Scientist: The target is the HicB-like antitoxin of toxin-antitoxin system domain-containing protein.
Target sequence: MKLTWKRKQGLYQSGENLYLGAWIVGSVGWSPTSRSGQNYEVCCHLPGIRDHLPWSDSQDEAKRTLEKAVQHWLSKIDGEAS
Starting antibody, heavy then light chain, each numbered sequentially: VH: EVQLVESGGGLVQPGGSLRLSCAASGFTISNNYIHWVRQAPGKGLEWVARINPKLGYINYADSVKGRFTISADTSKNTAYLQMNSLRAEDTAVYYCARTKAYDGGRIRGYWGQGTLVTVSS VL: DIQMTQSPSSLSASVGDRVTITCRASQDIEYALAWYQQKPGKAPKLLIYSASSLASGVPSRFSGSGSGTDFTLTISSLQPEDFATYYCQQSHSDLRTFGQGTKVEIK

Co-folded model of the target and the binder:
Amino acid sequence: MKLTWKRKQGLYQSGENLYLGAWIVGSVGWSPTSRSGQNYEVCCHLPGIRDHLPWSDSQDEAKRTLEKAVQHWLSKIDGEAS
Amino acid sequence: EVQLVESGGGLVQPGGSLRLSCAASGFTISNNYIHWVRQAPGKGLEWVARINPKLGYINYADSVKGRFTISADTSKNTAYLQMNSLRAEDTAVYYCARTKAYDGGRIRGYWGQGTLVTVSS
Amino acid sequence: DIQMTQSPSSLSASVGDRVTITCRASQDIEYALAWYQQKPGKAPKLLIYSASSLASGVPSRFSGSGSGTDFTLTISSLQPEDFATYYCQQSHSDLRTFGQGTKVEIK
């Protein structure tokens, strides 16, 4: 399955969406409400993954965090994940 | 008191190697990004590399990628910059820094005094 | 790489003047912009983070504004100790980049 990133659209939208095919599976973006000085929020929509993942200090780092979580989830489906 | 102290600078010939050290005190480097930033004589600041030892994240500027290696020894609370295949354009003062530290609920920057690297024949 | 372009490259001003320095990013960096002050022979000092937030211990005459690609550092009333070079830096990308610097000279 190919993961692709696309910029969020809309007047009040910032950051990027992660697509698995045609489906948005998560997003990253800058948040004014920091967590321990980390401003880049990471959100995943896939079932069985926690709602929040560690926040990051760059958008690139946030994107890697989300991709890793999604790839891990996909590996569990292929291997009959427990 | 938070402190960063660079060492290991000096004169080296082109193609040579040097290893810089960044000794940290007043905080542990394991949960922190440590950056190297350099400044050529009379020039502006250039970011070189960063490491977060706990997360295992390392990034390099394109100008040094493949030649420089950043590392950390958490038991010595020290970060390193191994510089190989040095060129004249690598001549600079090298700073180590916590450029955006979350410290006591506030954001601060901590920088060392810098160490001079001169690459000359 | 995200290129950061500062303007002007240098300026001269008198004590008490309002000084404005701009920084333009080659792509949208949201609010991930810091401002540094550097005096000759010294390490840089963090002034502003997240585009507009004042770092600890920085005088209130310094302020930052902007988002996206266009950012401004303002010194509301220039003091003799503000003679320095100022740099912007983006942290949106893992590959940090600095602007080329703006030298502020006191008349």
């Amino acid at each position: 399955m190919k993961l692709t990133w696309k910029r969020k659209q809309g007047l009040y939208q910032s950051g990027e969406n992660l697509y698995l095919g045609a489906w948005i599976v998560g997003s990253v973006g800058w948040s004014p409400t920091s967590r321990s000085g980390q401003n880049y929020e990471v959100c995943c929509h896939l079932p069985g993954i926690r709602d929040h993942l560690p926040w990051s200090d760059s958008q690139d780092e946030a994107k890697r965090t989300l991709e890793k979580a999604v790839q891990h989830w996909l590996s569990k489906i292929d291997g009959e994940a427990s | 008191e938070v402190q960063l102290v660079e060492s290991g600078g000096g004169l080296v010939q082109p193609g040579g190697s040097l290893r810089l050290s960044c000794a940290a005190s007043g905080f542990t480097i394991s949960n922190n990004y440590i950056h190297w930033v350099r400044q050529a004589p009379g020039k502006g600041l250039e970011w070189v590399a960063r490491i977060n030892p706990k997360l295992g994240y390392i990034n390099y500027a394109d100008s040094v990628k493949g030649r420089f290696t950043i590392s950390a020894d958490t038991s010595k609370n020290t970060a390193y910059l191994q510089m190989n295949s040095l060129r004249a354009e690598d001549t600079a003062v090298y700073y180590c820094a916590r450029t955006k530290a979350y410290d006591g609920g506030r954001i601060r920057g901590y920088w060392g005094q810098g160490t001079l690297v001169t690459v000359s024949s | 790489d995200i290129q950061m372009t500062q303007s002007p490259s240098s300026l001269s001003a008198s004590v008490g003047d309002r000084v404005t320095i701009t920084c333009r990013a080659s792509q949208d960096i949201e609010y991930a912009l810091a401002w540094y002050q550097q005096k000759p022979g010294k390490a840089p000092k963090l002034l502003i983070y997240s585009a507009s937030s004042l770092a600890s211990g920085v005088p209130s005459r310094f302020s930052g504004s902007g988002s996206g690609t266009d950012f401004t550092l303002t010194i509301s009333s220039l003091q003799p100790e503000d003679f320095a070079t100022y740099y912007c830096q983006q942290s949106h990308s893992d590959l940090r980049t600095f602007g080329q610097g703006t030298k502020v000279e006191i008349k």
Every structure and every outcome discussed here is a model's prediction, and none has been tested in the laboratory.

Scientist: The first step is heavy p.Tyr33Ile, in CDR-H1. What does it do?

Colleague: It is predicted to bind about as well as the parent sequence, so the parent stays as it is. Heavy Tyr33 packs against target Asp57 and hydrogen-bonds to target Glu61. Isoleucine keeps the packing but has no polar group to replace the hydrogen bond. Heavy Asn52 now hydrogen-bonds to Glu61 instead, which may be why so little changes.

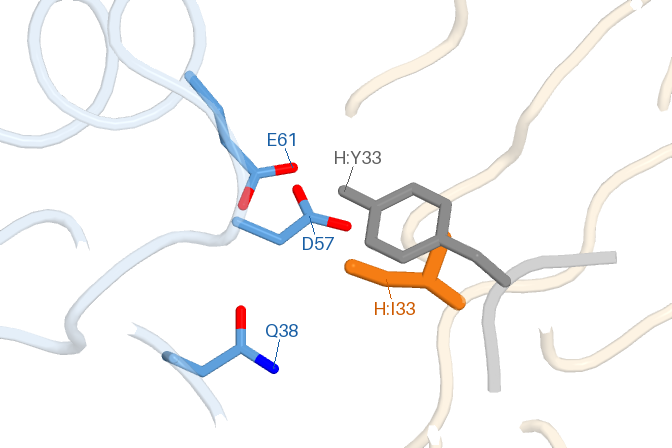
Heavy p.Tyr33Ile beside target residues Gln38, Asp57 and Glu61, with the old side chain in gray, the new one in orange and the target in blue. Throughout, dashed lines are the polar contacts of just the one model drawn; the description keeps to bonds found in a majority of the models.

Scientist: Next come two edits in CDR-L1, light p.Ile29Asp/p.Glu30Tyr. How does the pair fare?

Colleague: The predicted effect is negative, and neither edit is kept. In the parent sequence, light Glu30 hydrogen-bonds to target Ser14 and to the backbone of target Trp30, and also packs against that tryptophan. Light Ile29 only grazes target Tyr40. The model cannot place either new side chain with confidence, so the lost Glu30 contacts are a plausible cause, but the two edits can't be separated.

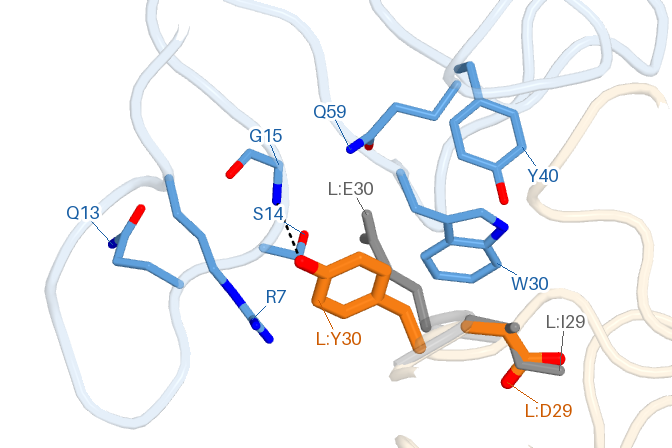
Light p.Ile29Asp/p.Glu30Tyr near target residues Ser14, Trp30 and Tyr40.

Scientist: What if heavy p.Tyr33Ile is combined with light p.Ala32Gly, in CDR-L1?

Colleague: The double edit is expected to be a weaker binder, and the parent sequence stands. At heavy position 33 the picture matches the first step: packing on Asp57 remains, and Asn52 takes over the hydrogen bond to Glu61. Light Ala32 packs on target Tyr40, while glycine, with no side chain, hardly reaches it. Since the heavy edit alone is neutral, that lost packing may contribute, though light p.Ala32Gly isn't tested alone.

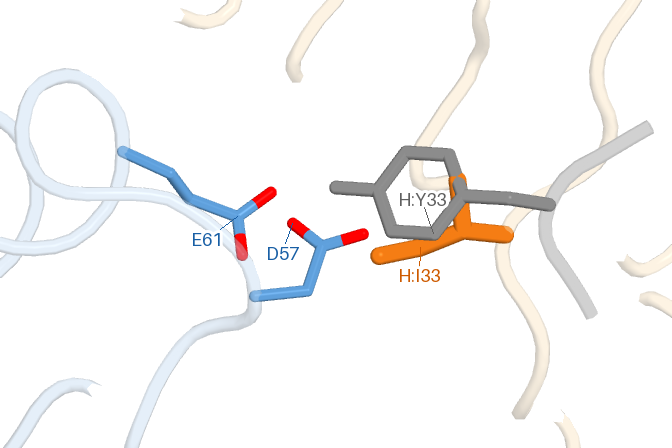
Heavy p.Tyr33Ile from the double edit, with target residues Asp57 and Glu61.

Scientist: Now heavy p.Thr99Lys, in CDR-H3?

Colleague: Predicted affinity is higher, and Lys99 is carried into the new parent sequence. Neither threonine nor lysine holds a steady contact with the target here. The changes are next door: heavy Lys100 gains a salt bridge with target Asp57, while heavy Tyr102 no longer packs on target Ser36. An extra positive charge near an acidic stretch of the target could help at a distance, but the contacts don't settle it.

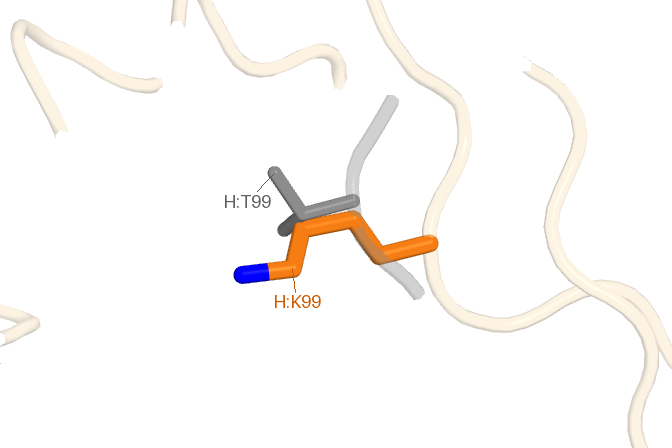
Heavy p.Thr99Lys, with no target residue close enough to be drawn.

Scientist: With Lys99 in place, what about heavy p.Tyr33Ile with light p.Ser93His, in CDR-L3?

Colleague: This pair is predicted to bind worse, so both edits are dropped. Isoleucine again keeps its packing on Asp57 without the hydrogen bond to Glu61. Light Ser93 hydrogen-bonds to target Asp60, whereas His93 packs against it. Elsewhere, heavy Lys100 loses its salt bridge with Asp57 and light Glu30 its hydrogen bond to Ser14. Those polar losses may outweigh the new contacts made by heavy Asn52 and Tyr57, but neither edit can be singled out.

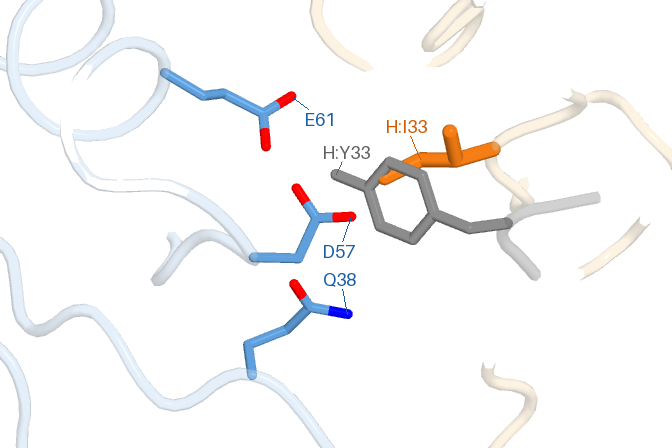
Heavy p.Tyr33Ile from the double edit, with target residues Gln38, Asp57 and Glu61.

Scientist: Next is light p.Asp94Ser, also in CDR-L3. What happens?

Colleague: The edit is expected to give a stronger binder, and Ser94 joins the parent sequence. Light Asp94 has mixed contacts: a salt bridge with target Arg64 and a hydrogen bond to target Ser58, but also a negative charge close to that of target Asp60. Serine gives up the first two yet still hydrogen-bonds to Asp60, through both its backbone and its side chain. Relief from the like charges is a likely reason for the gain.

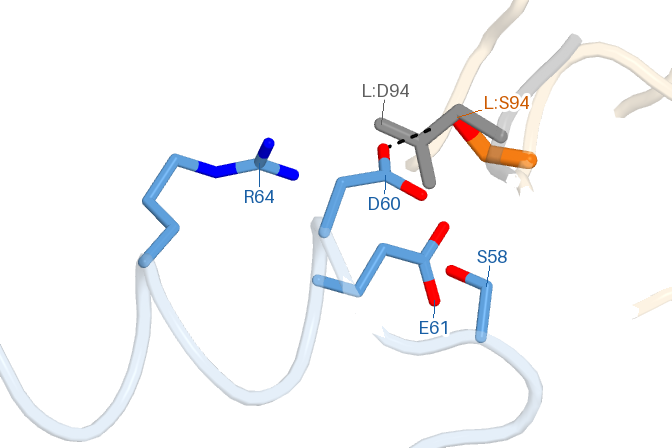
Light p.Asp94Ser among target residues Ser58, Asp60, Glu61 and Arg64.

Scientist: And light p.Ile29Val, back in CDR-L1?

Colleague: It makes no real difference to predicted affinity, and isoleucine stays. Both side chains are greasy, and each only skims target Tyr40. Light Ser50 stops packing on target Trp30, with no visible cost. Swapping one small hydrophobic residue for another at the edge of the contact probably changes too little to matter.

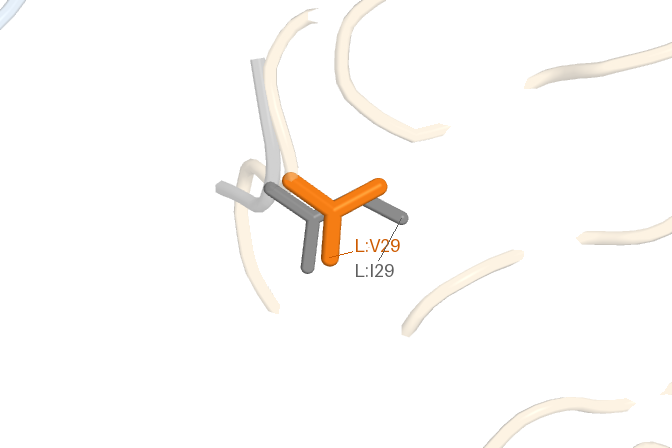
Light p.Ile29Val, with no target residue close enough to be drawn.

Scientist: The next step joins three edits: heavy p.Ala101Ser in CDR-H3, light p.Ser50Tyr in CDR-L2 and light p.Ser93His in CDR-L3. Together?

Colleague: Together they are predicted to bind better, and all three enter the parent sequence. Heavy Ser101 hydrogen-bonds to target Ser34, where alanine has no steady contact. Light Tyr50 keeps the packing on Trp30 and adds a hydrogen bond to Ser14. Light His93 both packs on and hydrogen-bonds to Asp60, which Ser93 only just reaches. The antibody also shifts on the target, and light Glu30 lets go of Trp30. The new polar contacts may explain the gain, but no single edit earns the credit.

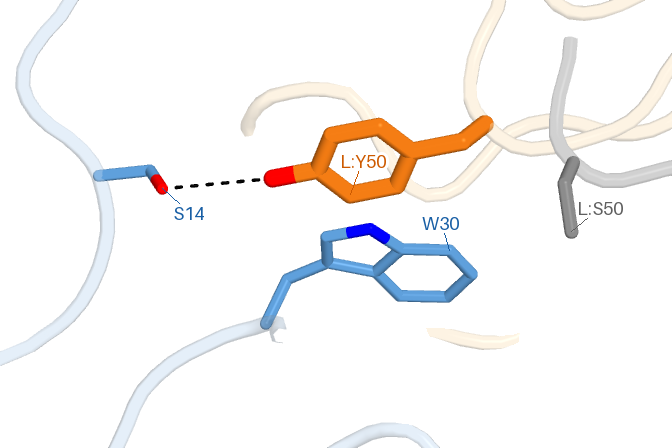
Light p.Ser50Tyr from the triple edit, with target residues Ser14 and Trp30.

Scientist: How about heavy p.Arg50Lys/p.Arg98Leu, in CDR-H2 and CDR-H3?

Colleague: Predicted affinity barely moves, so both arginines remain. Heavy Arg50 forms salt bridges with target Asp57 and Glu61, and Lys50 keeps both. It also loses an unfavorable closeness to the positive charge of target Arg64. Heavy position 98 has no steady target contact with either residue. Retaining the positive charge at position 50 is probably what keeps the result level.

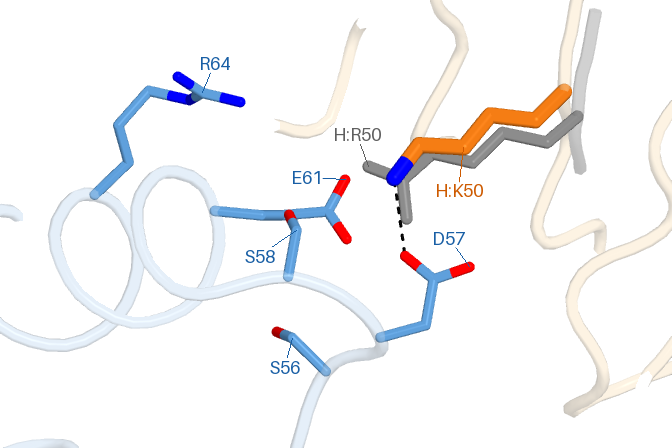
Heavy p.Arg50Lys from the double edit, with target residues Asp57, Glu61 and Arg64.

Scientist: And light p.Arg96His, in CDR-L3?

Colleague: The predicted effect is strongly negative, and Arg96 is kept. Light Arg96 meets target Asp57 in three ways: a salt bridge, packing, and a hydrogen bond to its backbone. Histidine retains the last two but not the salt bridge. Heavy Ser101 also loses its hydrogen bond to Ser34. The likeliest reason is charge, since arginine is reliably positive and histidine is mostly neutral at ordinary pH.

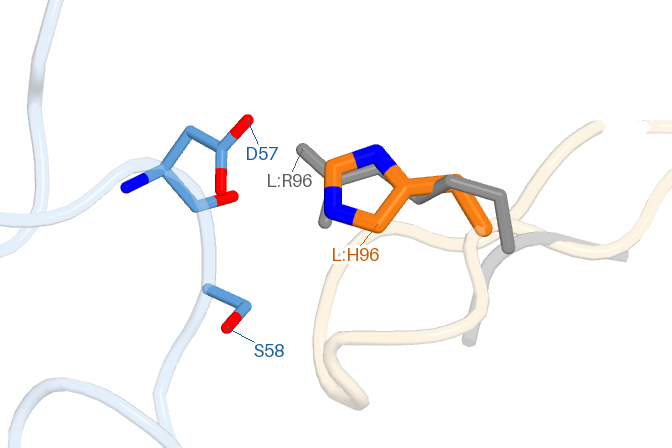
Light p.Arg96His with target residues Asp57 and Ser58.

Scientist: What does heavy p.Leu55Val do, in CDR-H2?

Colleague: It leaves predicted binding essentially unchanged, and leucine stays. Both residues pack against target Pro54, one hydrophobic surface on another. Valine is slightly smaller, but evidently still large enough to preserve that contact.

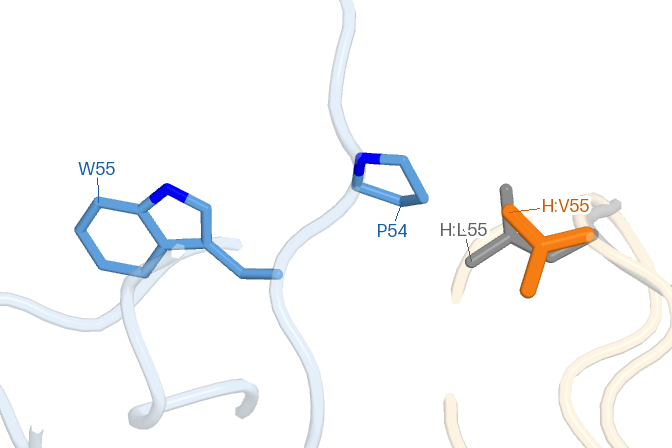
Heavy p.Leu55Val with target residues Pro54 and Trp55.

Scientist: Now light p.Ala32Gly/p.His92Phe, in CDR-L1 and CDR-L3?

Colleague: This pair is expected to be a stronger binder, and both edits join the parent sequence. The contacts don't say why. Position 32 merely skims Tyr40 before and after. Position 92 packs on target Gln59 and shares a backbone-to-backbone hydrogen bond with it, whether it is histidine or phenylalanine. A more hydrophobic ring at position 92 might help, but the edits aren't separated.

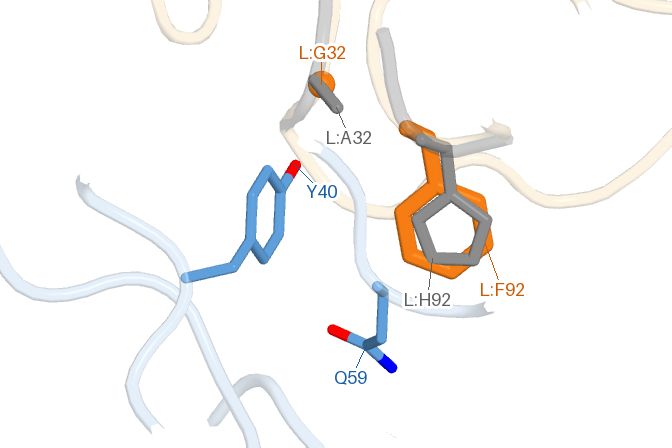
Light p.Ala32Gly/p.His92Phe with target residues Tyr40 and Gln59.

Scientist: Back to CDR-H1 with heavy p.Tyr33Phe?

Colleague: No meaningful change is predicted, so tyrosine remains. By now heavy Tyr33 packs on target Gln38, Ser56, Asp57 and Glu61, and hydrogen-bonds to Glu61. Phenylalanine holds on to the first three but loses both contacts with Glu61. The hydroxyl group, the only difference between the two, seems dispensable here.

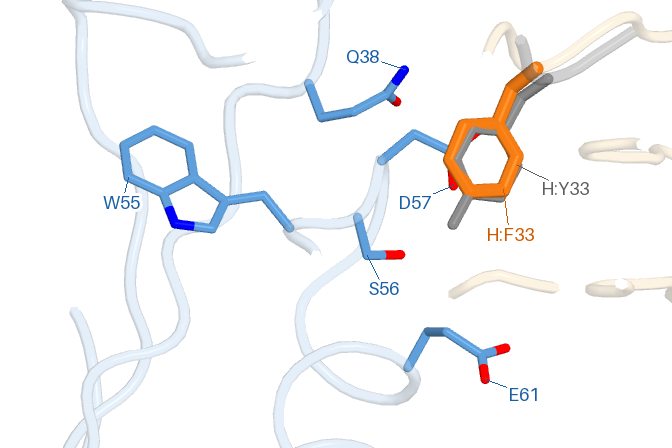
Heavy p.Tyr33Phe among target residues Gln38, Ser56, Asp57 and Glu61.

Scientist: And heavy p.Asp103Tyr, in CDR-H3?

Colleague: It comes out level with the parent sequence, which is left alone. Neither aspartate nor tyrosine has a steady target contact at this position, which fits the lack of effect.

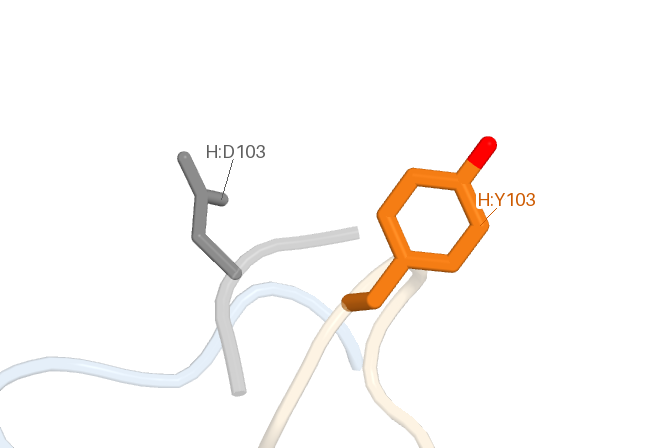
Heavy p.Asp103Tyr, the old binder laid onto the new pose, with no target residue close enough to be drawn.

Scientist: Then light p.Tyr31Leu/p.Tyr50Met/p.Ser94His, across all three light-chain CDRs?

Colleague: The triple edit is predicted to bind far worse, and none of it is kept. Leu31 still packs on Ser14 and adds target Gln13. Met50 still packs on Trp30 but loses the hydrogen bond to Ser14. His94 keeps its hydrogen bonds to Asp60 and packs on it too. Elsewhere, heavy Ser101 lets go of Ser34, and light Glu30 ends up near the like charge of target Glu16. Lost polar contacts may be to blame, but the edits can't be told apart.

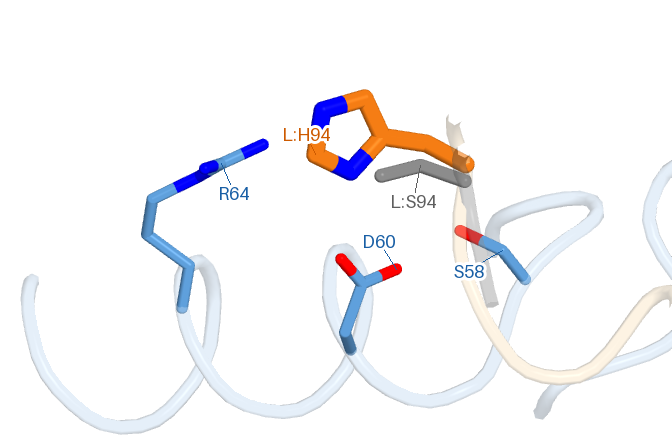
Light p.Ser94His from the triple edit, with target residues Ser58, Asp60 and Arg64.

Scientist: Which sequence stands as the best, then?

Colleague: The parent sequence after the light p.Ala32Gly/p.His92Phe step. It carries heavy p.Thr99Lys/p.Ala101Ser and light p.Ala32Gly/p.Ser50Tyr/p.His92Phe/p.Ser93His/p.Asp94Ser, and is predicted to bind far better than the starting antibody.
Best design, heavy then light chain: VH: EVQLVESGGGLVQPGGSLRLSCAASGFTISNNYIHWVRQAPGKGLEWVARINPKLGYINYADSVKGRFTISADTSKNTAYLQMNSLRAEDTAVYYCARKKSYDGGRIRGYWGQGTLVTVSS VL: DIQMTQSPSSLSASVGDRVTITCRASQDIEYGLAWYQQKPGKAPKLLIYYASSLASGVPSRFSGSGSGTDFTLTISSLQPEDFATYYCQQSFHSLRTFGQGTKVEIK

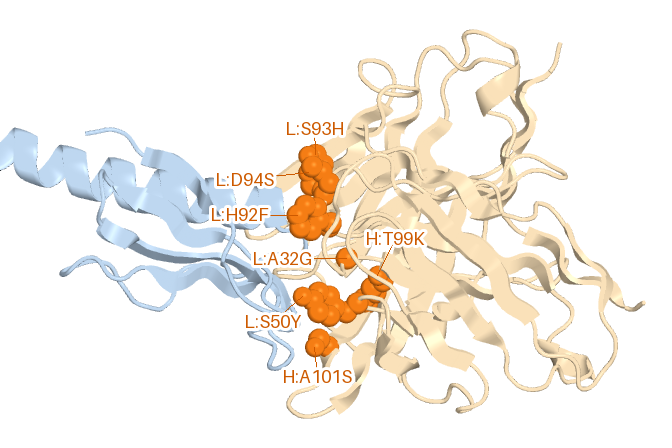
The whole final complex, with the target in pale blue, the antibody in pale orange and the side chains that differ from the start as orange spheres.

Scientist: So what does this target want from a binder?

Colleague: Above all, the predictions favor positive charge facing Asp57 and Glu61. Light Arg96 is the clearest case, as histidine there costs a great deal. Heavy position 50 seems to accept arginine or lysine, and heavy Lys99 helps without a direct contact.

Near Asp60, they favor a polar, uncharged residue such as light Ser94 over an acidic one. Light His93 is less certain: it appears in one losing combination and one winning one.

Around Trp30 and Ser14, light Tyr50 offers both packing and a hydrogen bond, though it is only ever tested in company. Light Glu30 is worth keeping, with the same caution. Heavy Ser101, facing Ser34, and light Phe92, on Gln59, also arrive in winning groups, so their own shares are unknown.

Some positions are forgiving. Heavy 33 tolerates phenylalanine or isoleucine alone, although both pairings that include isoleucine do worse. Heavy 55 needs only a hydrophobic residue for Pro54, and light 29 accepts valine as readily as isoleucine.

What to avoid, then, is losing the positive charge at light 96, placing an acid beside Asp60, and changing several light-chain contact residues at once.